How can a small protein cover an oily patch while also satisfying the charged and polar groups around it? That was the problem posed by this site on a thioredoxin family protein from Zunongwangia. The structures were all predicted, and every change in binding came from a computer model's assessment of those interfaces, with nothing measured.

The target sequence: MSKFGELVGSNVPVLIDFYTEWNEASVKMHPILRDVASAIGDKAKVIKIDVDKNTQLAEALRVKGLPTLMIYKRGEMMWRKSGEQNAEAILSRLEEYA

The starting design, an 81-residue helical minibinder: GDEDDEDDADELIRALASAIIEAFEEEDEADFDEDLRIFLMILFAEAGDGRFDEFLDFLFEQDPEKAAEIMRRLERLFANN

Modelled complex:
């Protein structure tokens, strides 16, 4: 495993929420992801990326609808979905990859 | 591959370099280190291990002084993991 892979590799899945503060469905995800983070604990990481501050990155990743959720593990995208998700659906996915 | 495939990877790498430089300018040290790890994770997952040198090239092209500082941060992160 390269040093780069070791730096960014994670033993647990990493959930990324691509959001904006102006999108209502995206804003609704904030408390949902807080509940997810509380329930999953150390079994996963929950990260948020503001699309308005990262427009080129969102375009390069083909983020079209908001929110868009992605799960990465050990340097691979494991799952991706656009649109509002509930905490139970997200937790089920994270447990599957944990 | 075709130029379209390489153009997509170049677009992502440039976007990541730009995002990292902007975060370095705007964020406190702790927030930046966290964002740096996330952006590099995306680079690895989407462009692979072999594109890290190209990412560095774009970073230094965009802002050589900030790139040098960011490299020092990377060395610290590699040491601490």
């Amino acid at each position: 495993m390269s040093k780069f892979g070791e730096l960014v590799g994670s033993n647990v899945p990493v959930l990324i929420d691509f959001y904006t503060e102006w999108n209502e469905a995206s804003v609704k995800m904030h408390p949902i992801l807080r509940d997810v983070a509380s329930a999953i604990g150390d079994k996963a990481k929950v990260i948020k990326i503001d699309v308005d501050k990262n427009t080129q990155l969102a375009e390069a990743l083909r983020v079209k609808g908001l929110p868009t959720l992605m799960i990465y593990k050990r340097g691979e995208m494991m799952w991706r979905k656009s649109g509002e998700q509930n905490a139970e659906a997200i937790l089920s996915r994270l447990e599957e990859y944990a | 591959g075709d130029e379209d495939d390489e153009d997509d990877a170049d677009e992502l790498i440039r976007a990541l370099a730009s995002a990292i430089i902007e975060a370095f300018e705007e964020e406190d040290e702790a927030d930046f280190d966290e964002d740096l790890r996330i952006f590099l994770m995306i680079l690895f997952a989407e462009a692979g291990d072999g594109r890290f040198d190209e990412f560095l090239d774009f970073l230094f092209e965009q802002d050589p002084e900030k790139a040098a500082e960011i490299m020092r941060r990377l060395e610290r992160l590699f040491a601490n993991n």

The binder's second helix lay across target Phe4, Val8, Ile16, Leu61 and Tyr72, and its first helix ran beside target Gln56, Leu57 and Ala60. A script chose mutations and applied them to the best design so far, called the template.

## Trial 1: Positions 8 and 37

The first trial changed binder aspartate 8 to glutamate and arginine 37 to leucine. Asp8 had formed a salt bridge with target Arg62, and Arg37 a hydrogen bond to the backbone of target Leu7. The pair was predicted to weaken binding greatly, and no reliable pose emerged. Leucine's side chain cannot form that hydrogen bond, although this trial alone could not assign blame.

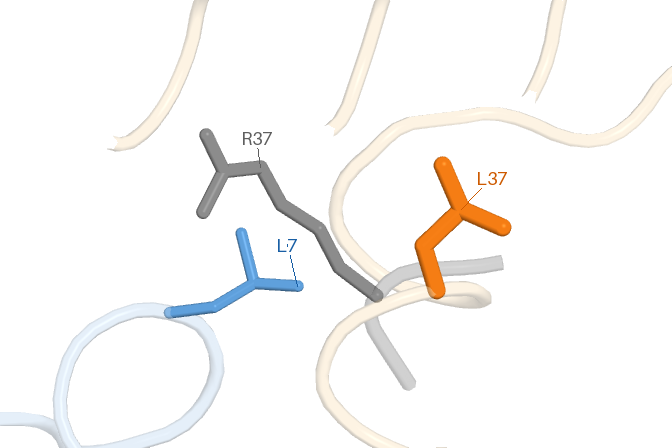
Arginine 37 to leucine near target Leu7, overlaid on the earlier pose, with the old side chain gray, the new one orange and the target blue. In every panel, a dashed line is a polar contact in that particular model; the text counts only contacts that most of the models share.

## Trial 2: Position 44

Binder Phe44 rested against target Phe4, Gly5, Val8 and Gly75. On mutating phenylalanine 44 to glutamate, predicted affinity was far lower, and the binder could not be placed with confidence. Burying a charge against this nonpolar surface was probably costly.

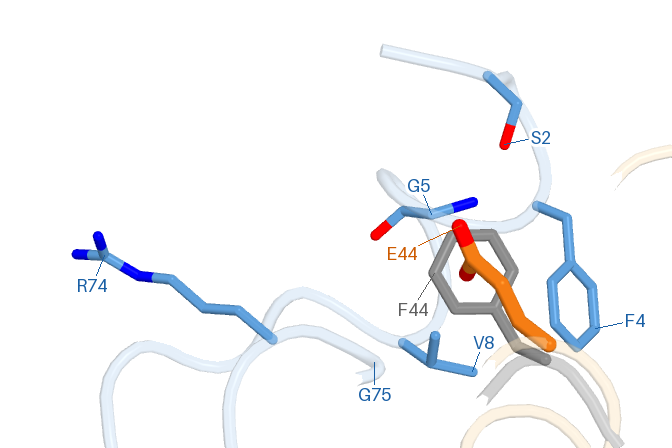
Phenylalanine 44 to glutamate, with target Phe4, Gly5, Val8 and Gly75.

## Trial 3: Positions 11 and 44

Here glutamate 11 to glycine accompanied phenylalanine 44 to glutamate. Binder Glu11 had touched target Ala60 near the like-charged Glu59, while Phe44 covered the patch around target Phe4. The calculation strongly disfavored the combination, again leaving the pose uncertain. Any relief of repulsion apparently could not offset the glutamate at 44.

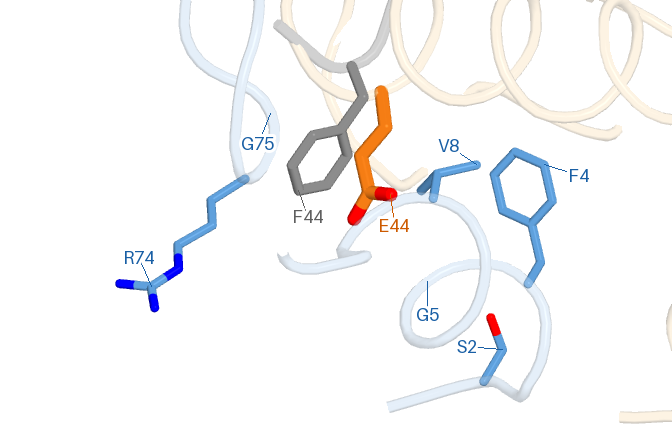
Phenylalanine 44 to glutamate, beside target Phe4, Val8 and Gly75.

## Trial 4: Position 37

Mutating binder arginine 37 to alanine removed the side chain that reached the backbone of target Leu7. This was predicted to diminish binding sharply, and gave no dependable complex. The long hydrogen-bond donor seemed important, and its loss could also account for the first trial.

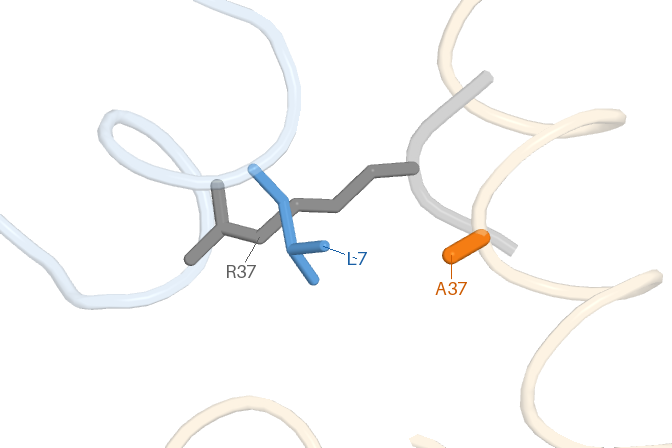
Arginine 37 to alanine, with target Leu7.

## Trial 5: Position 44

Next came phenylalanine 44 to tyrosine, adding a hydroxyl to the binder ring that lay on target Phe4, Gly5, Val8 and Gly75. Predicted affinity was higher, and this became the template. Tyr44 kept the same partners, so the contacts did not explain the gain. Perhaps the ring preserved the packing while the hydroxyl suited the patch's watery edge.

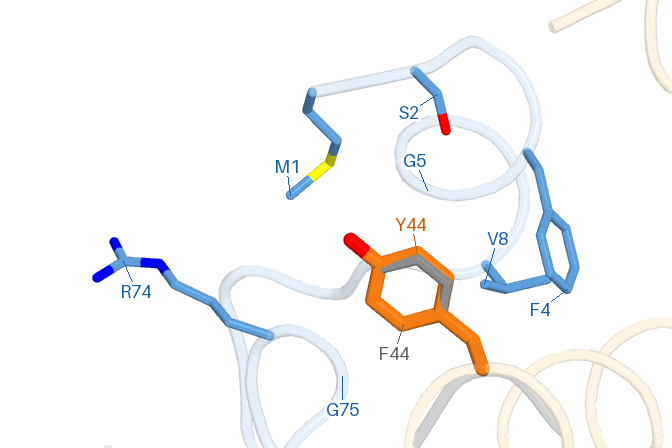
Phenylalanine 44 to tyrosine, among target Phe4, Gly5, Val8 and Gly75.

## Trial 6: Position 19

On the binder's first helix, Ala19 only grazed target Asn54. Changing alanine 19 to serine was predicted to strengthen binding greatly, and the mutation was carried forward. Ser19 formed a hydrogen bond to Asn54, probably gaining a polar partner with too little added bulk to disturb its neighbors.

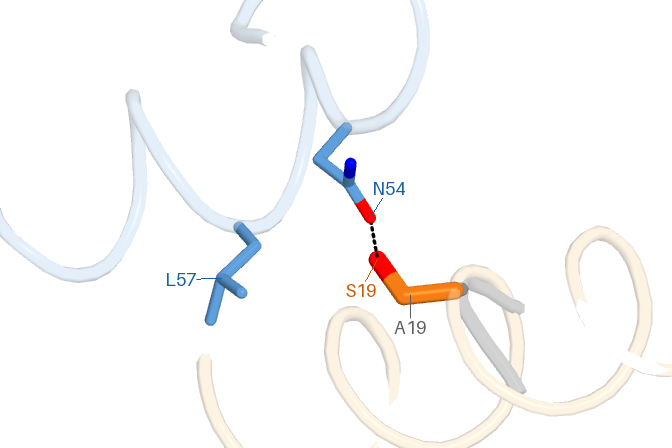
Alanine 19 to serine, with target Asn54 and Leu57.

## Trial 7: Position 42

This trial took binder isoleucine 42 to tyrosine, where the second helix met target Ile16, Leu61 and Tyr72. The change was heavily disfavored by the calculation. No trustworthy pose was available to inspect, but a long ring with a polar tip probably did not fit this hydrophobic recess.

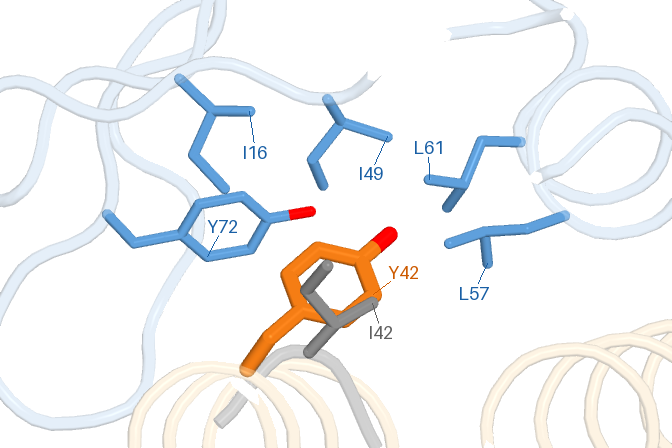
Isoleucine 42 to tyrosine, overlaid on the earlier pose, with target Ile16, Leu61 and Tyr72.

## Trial 8: Positions 41 and 81

Binder methionine 41 to alanine was paired with asparagine 81 to glutamine. Met41 had contacted target Val14 and Tyr72, while the terminal Asn81 touched target Leu7 and hydrogen-bonded to the backbone of Glu6. Predicted affinity was much lower.

Ala41 now touched target Val8 instead, and Gln81 kept Leu7 but lost the hydrogen bond. Binder Ile38 picked up target Val14 and Ile16, while binder Phe78 lost target Phe4. Reduced hydrophobic filling, the missing bond, or both could have been responsible.

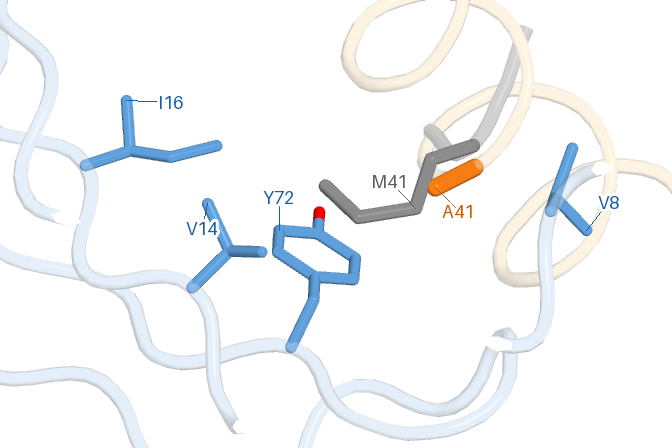
Methionine 41 to alanine, with target Val8, Val14, Ile16 and Tyr72.

## Trial 9: Positions 8 and 52

The next pair was aspartate 8 to arginine and phenylalanine 52 to tyrosine. Binder Asp8 had its salt bridge to target Arg62, and binder Phe52 leaned on target Phe4. Together they were predicted to boost binding, and both entered the template.

Tyr52 still met Phe4, but Arg8 now placed a positive charge near Arg62. Binder Ile42 gained target Leu57, and binder Leu12 lost target Leu61. The original salt bridge appeared dispensable, though the contacts offered no clear explanation and neither mutation could be credited alone.

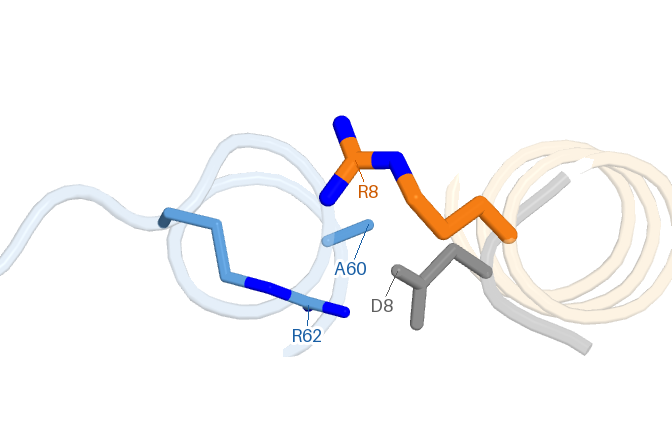
Aspartate 8 to arginine, with target Ala60 and Arg62.

## Trial 10: Positions 44 and 52

Binder tyrosine 44 to methionine came with tyrosine 52 to phenylalanine. Both rings had touched target Phe4, with Tyr44 also covering Gly5, Val8 and Gly75. The calculation disfavored this variant. Both replacements kept those partners, although binder Asn81 lost its bond to the backbone of target Glu6. Poorer packing at either position was a possible cause.

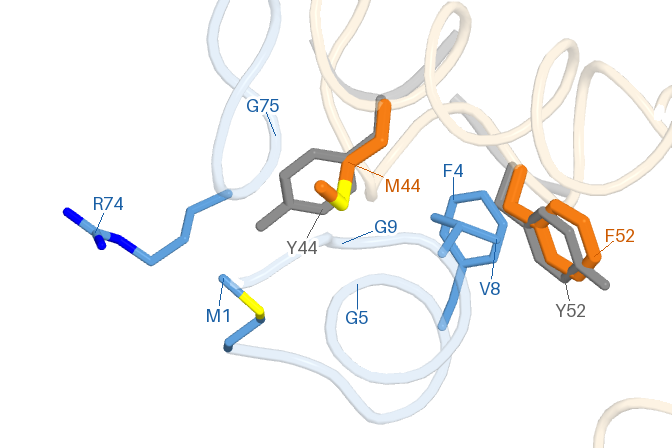
Tyrosine 44 to methionine and tyrosine 52 to phenylalanine, with target Phe4, Gly5, Val8 and Gly75.

## Trial 11: Position 44

Tyrosine 44 to methionine was then tried alone, on the same patch around target Phe4. It was predicted to weaken binding even with binder Tyr52 retained. Met44 reached the same residues, while binder Leu12 regained target Leu61 and binder Ile42 lost target Leu57. A flat ring may cover the target's glycines better than a flexible chain does.

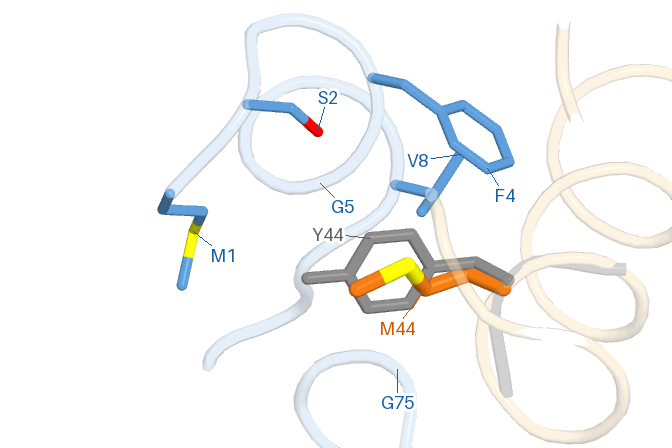
Tyrosine 44 to methionine, against target Phe4, Gly5, Val8 and Gly75.

## Trial 12: Positions 16 and 81

This trial combined binder leucine 16 to tyrosine with asparagine 81 to histidine. Leu16 had sat against target Leu57, and Asn81 had engaged target Leu7 and the Glu6 backbone. Predicted affinity fell steeply, with no convincing docked arrangement. Crowding at 16 or a lost hydrogen bond at 81 was plausible, but the two could not be separated.

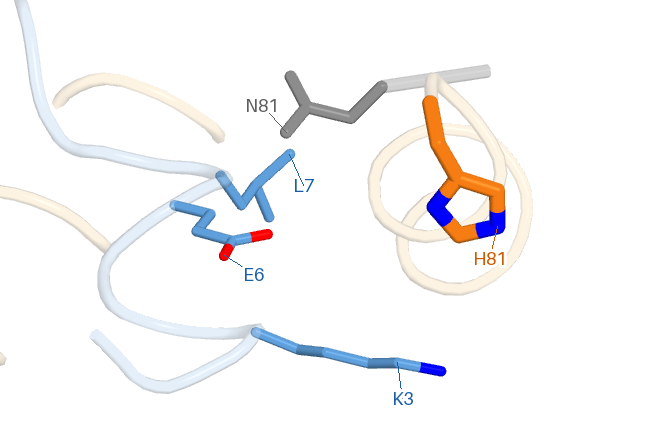
Asparagine 81 to histidine, overlaid on the earlier pose, with target Lys3, Glu6 and Leu7.

## Trial 13: Position 37

Mutating arginine 37 to tyrosine replaced the binder's hydrogen-bond donor to the backbone of target Leu7. The mutation was predicted to diminish binding. Tyr37 settled against target Val8 and bonded to that residue's backbone instead. This may explain why a defined pose survived, as it had not with alanine, yet it seemed an incomplete substitute for arginine's reach and charge.

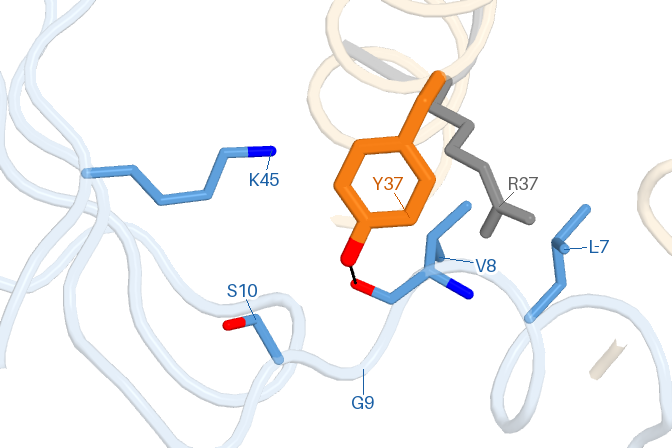
Arginine 37 to tyrosine, with target Leu7, Val8 and Lys45.

## Trial 14: Position 14

Binder Arg14, on the first helix, merely brushed target Gln56. With arginine 14 to leucine, predicted affinity was essentially unchanged, and the template stayed. Leu14 found no steady partner, although binder Leu12 regained target Leu61. The position probably lay too far out to matter much.

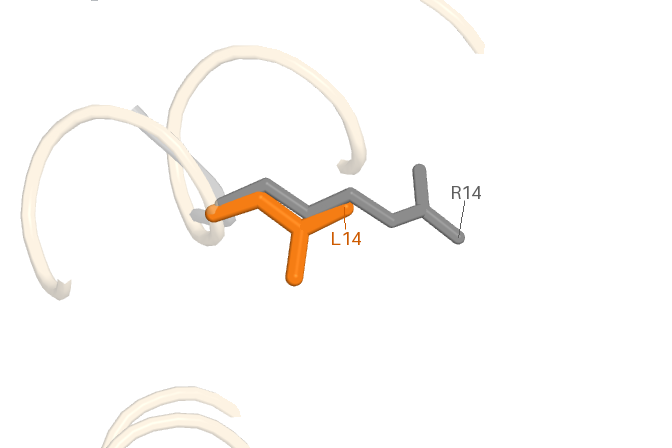
Arginine 14 to leucine, with no target residue near enough to draw.

## Trial 15: Position 42

Binder isoleucine 42 to tryptophan altered a side chain now surrounded by target Ile16, Leu57, Leu61 and Tyr72. It was predicted to weaken binding severely, and the binder's placement became uncertain. As with tyrosine, the likely trouble was an aromatic ring too large for the space.

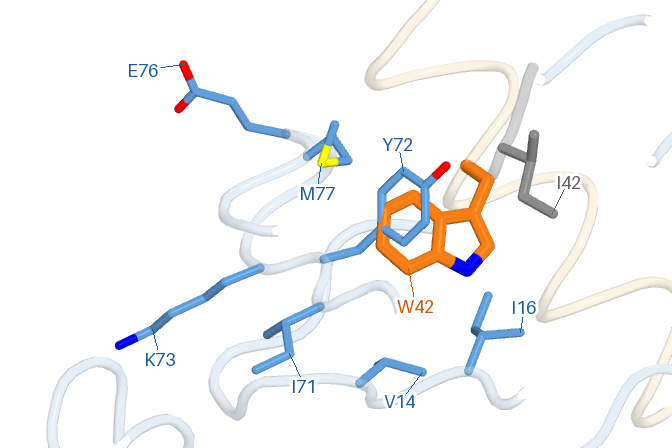
Isoleucine 42 to tryptophan, overlaid on the earlier pose, with target Val14, Ile16 and Tyr72.

## Trial 16: Position 14

Arginine 14 to phenylalanine put a ring where the binder had made only glancing contact with target Gln56. The calculation was about neutral, and the mutation was not kept. Phe14 did lie against Gln56, while binder Leu12 gained target Leu61 and binder Ile42 lost target Leu57. An extra contact at the rim apparently added little.

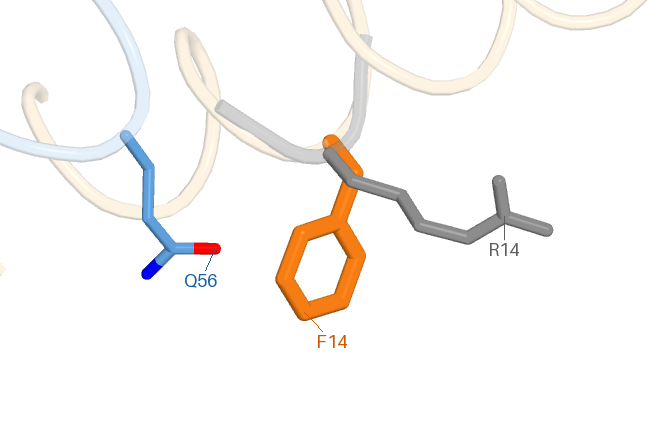
Arginine 14 to phenylalanine, with target Gln56.

## Trial 17: Position 77

In the binder's fourth helix, leucine 77 to glycine removed a side chain that scarcely reached target Leu7. Predicted affinity was lower. Gly77 had no stable target contact, binder Phe78 lost target Lys3 and Phe4, and binder Ile42 lost target Leu57. Glycine may have loosened the helix that held Phe78 in place.

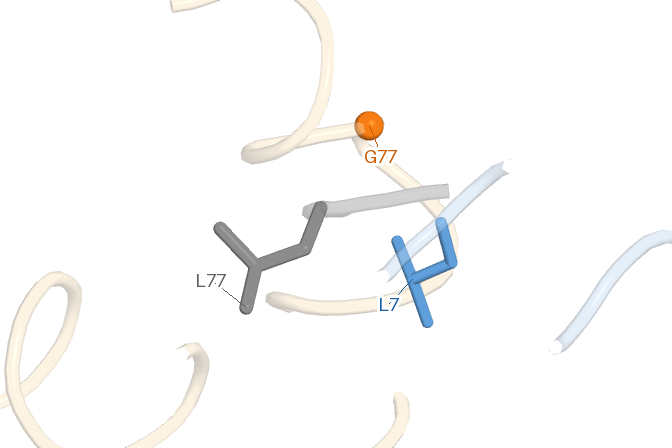
Leucine 77 to glycine, with target Leu7.

## The resulting design

The best design was the template from trial 9, with a predicted affinity far above the start and a confidently modelled interface. It carried aspartate 8 to arginine, alanine 19 to serine, phenylalanine 44 to tyrosine and phenylalanine 52 to tyrosine.

Its sequence: GDEDDEDRADELIRALASSIIEAFEEEDEADFDEDLRIFLMILYAEAGDGRYDEFLDFLFEQDPEKAAEIMRRLERLFANN

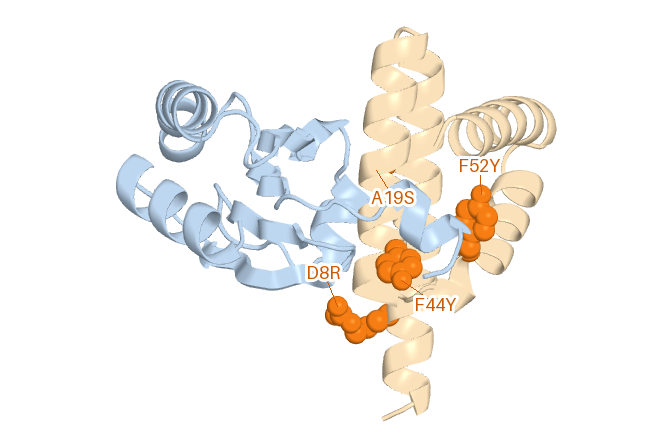
The final complex, with the target pale blue, the binder pale orange and the side chains that differ from the start as orange spheres.

So what did this target want? The predictions favored a binder whose second helix carried the interface with closely fitted side chains. At binder position 44, that meant an aromatic ring over target Phe4, Gly5, Val8 and Gly75, with tyrosine the best of those tried. At 42, it meant a compact hydrophobic residue, isoleucine, against target Ile16 and Leu61. Around that core, the calculation favored well-placed hydrogen bonds, from binder Arg37 to the target's Leu7 backbone and from binder Ser19 to target Asn54.

The case for keeping binder Leu16, Met41 and Asn81 rested on paired mutations, and Arg8 and Tyr52 were favored only as a pair. Position 14 tolerated both replacements. The predictions argued against glutamate or methionine at 44, bulky rings at 42, giving up the arginine at 37, and glycine at 77, where a residue with little target contact of its own seemed to support a neighbor that had more.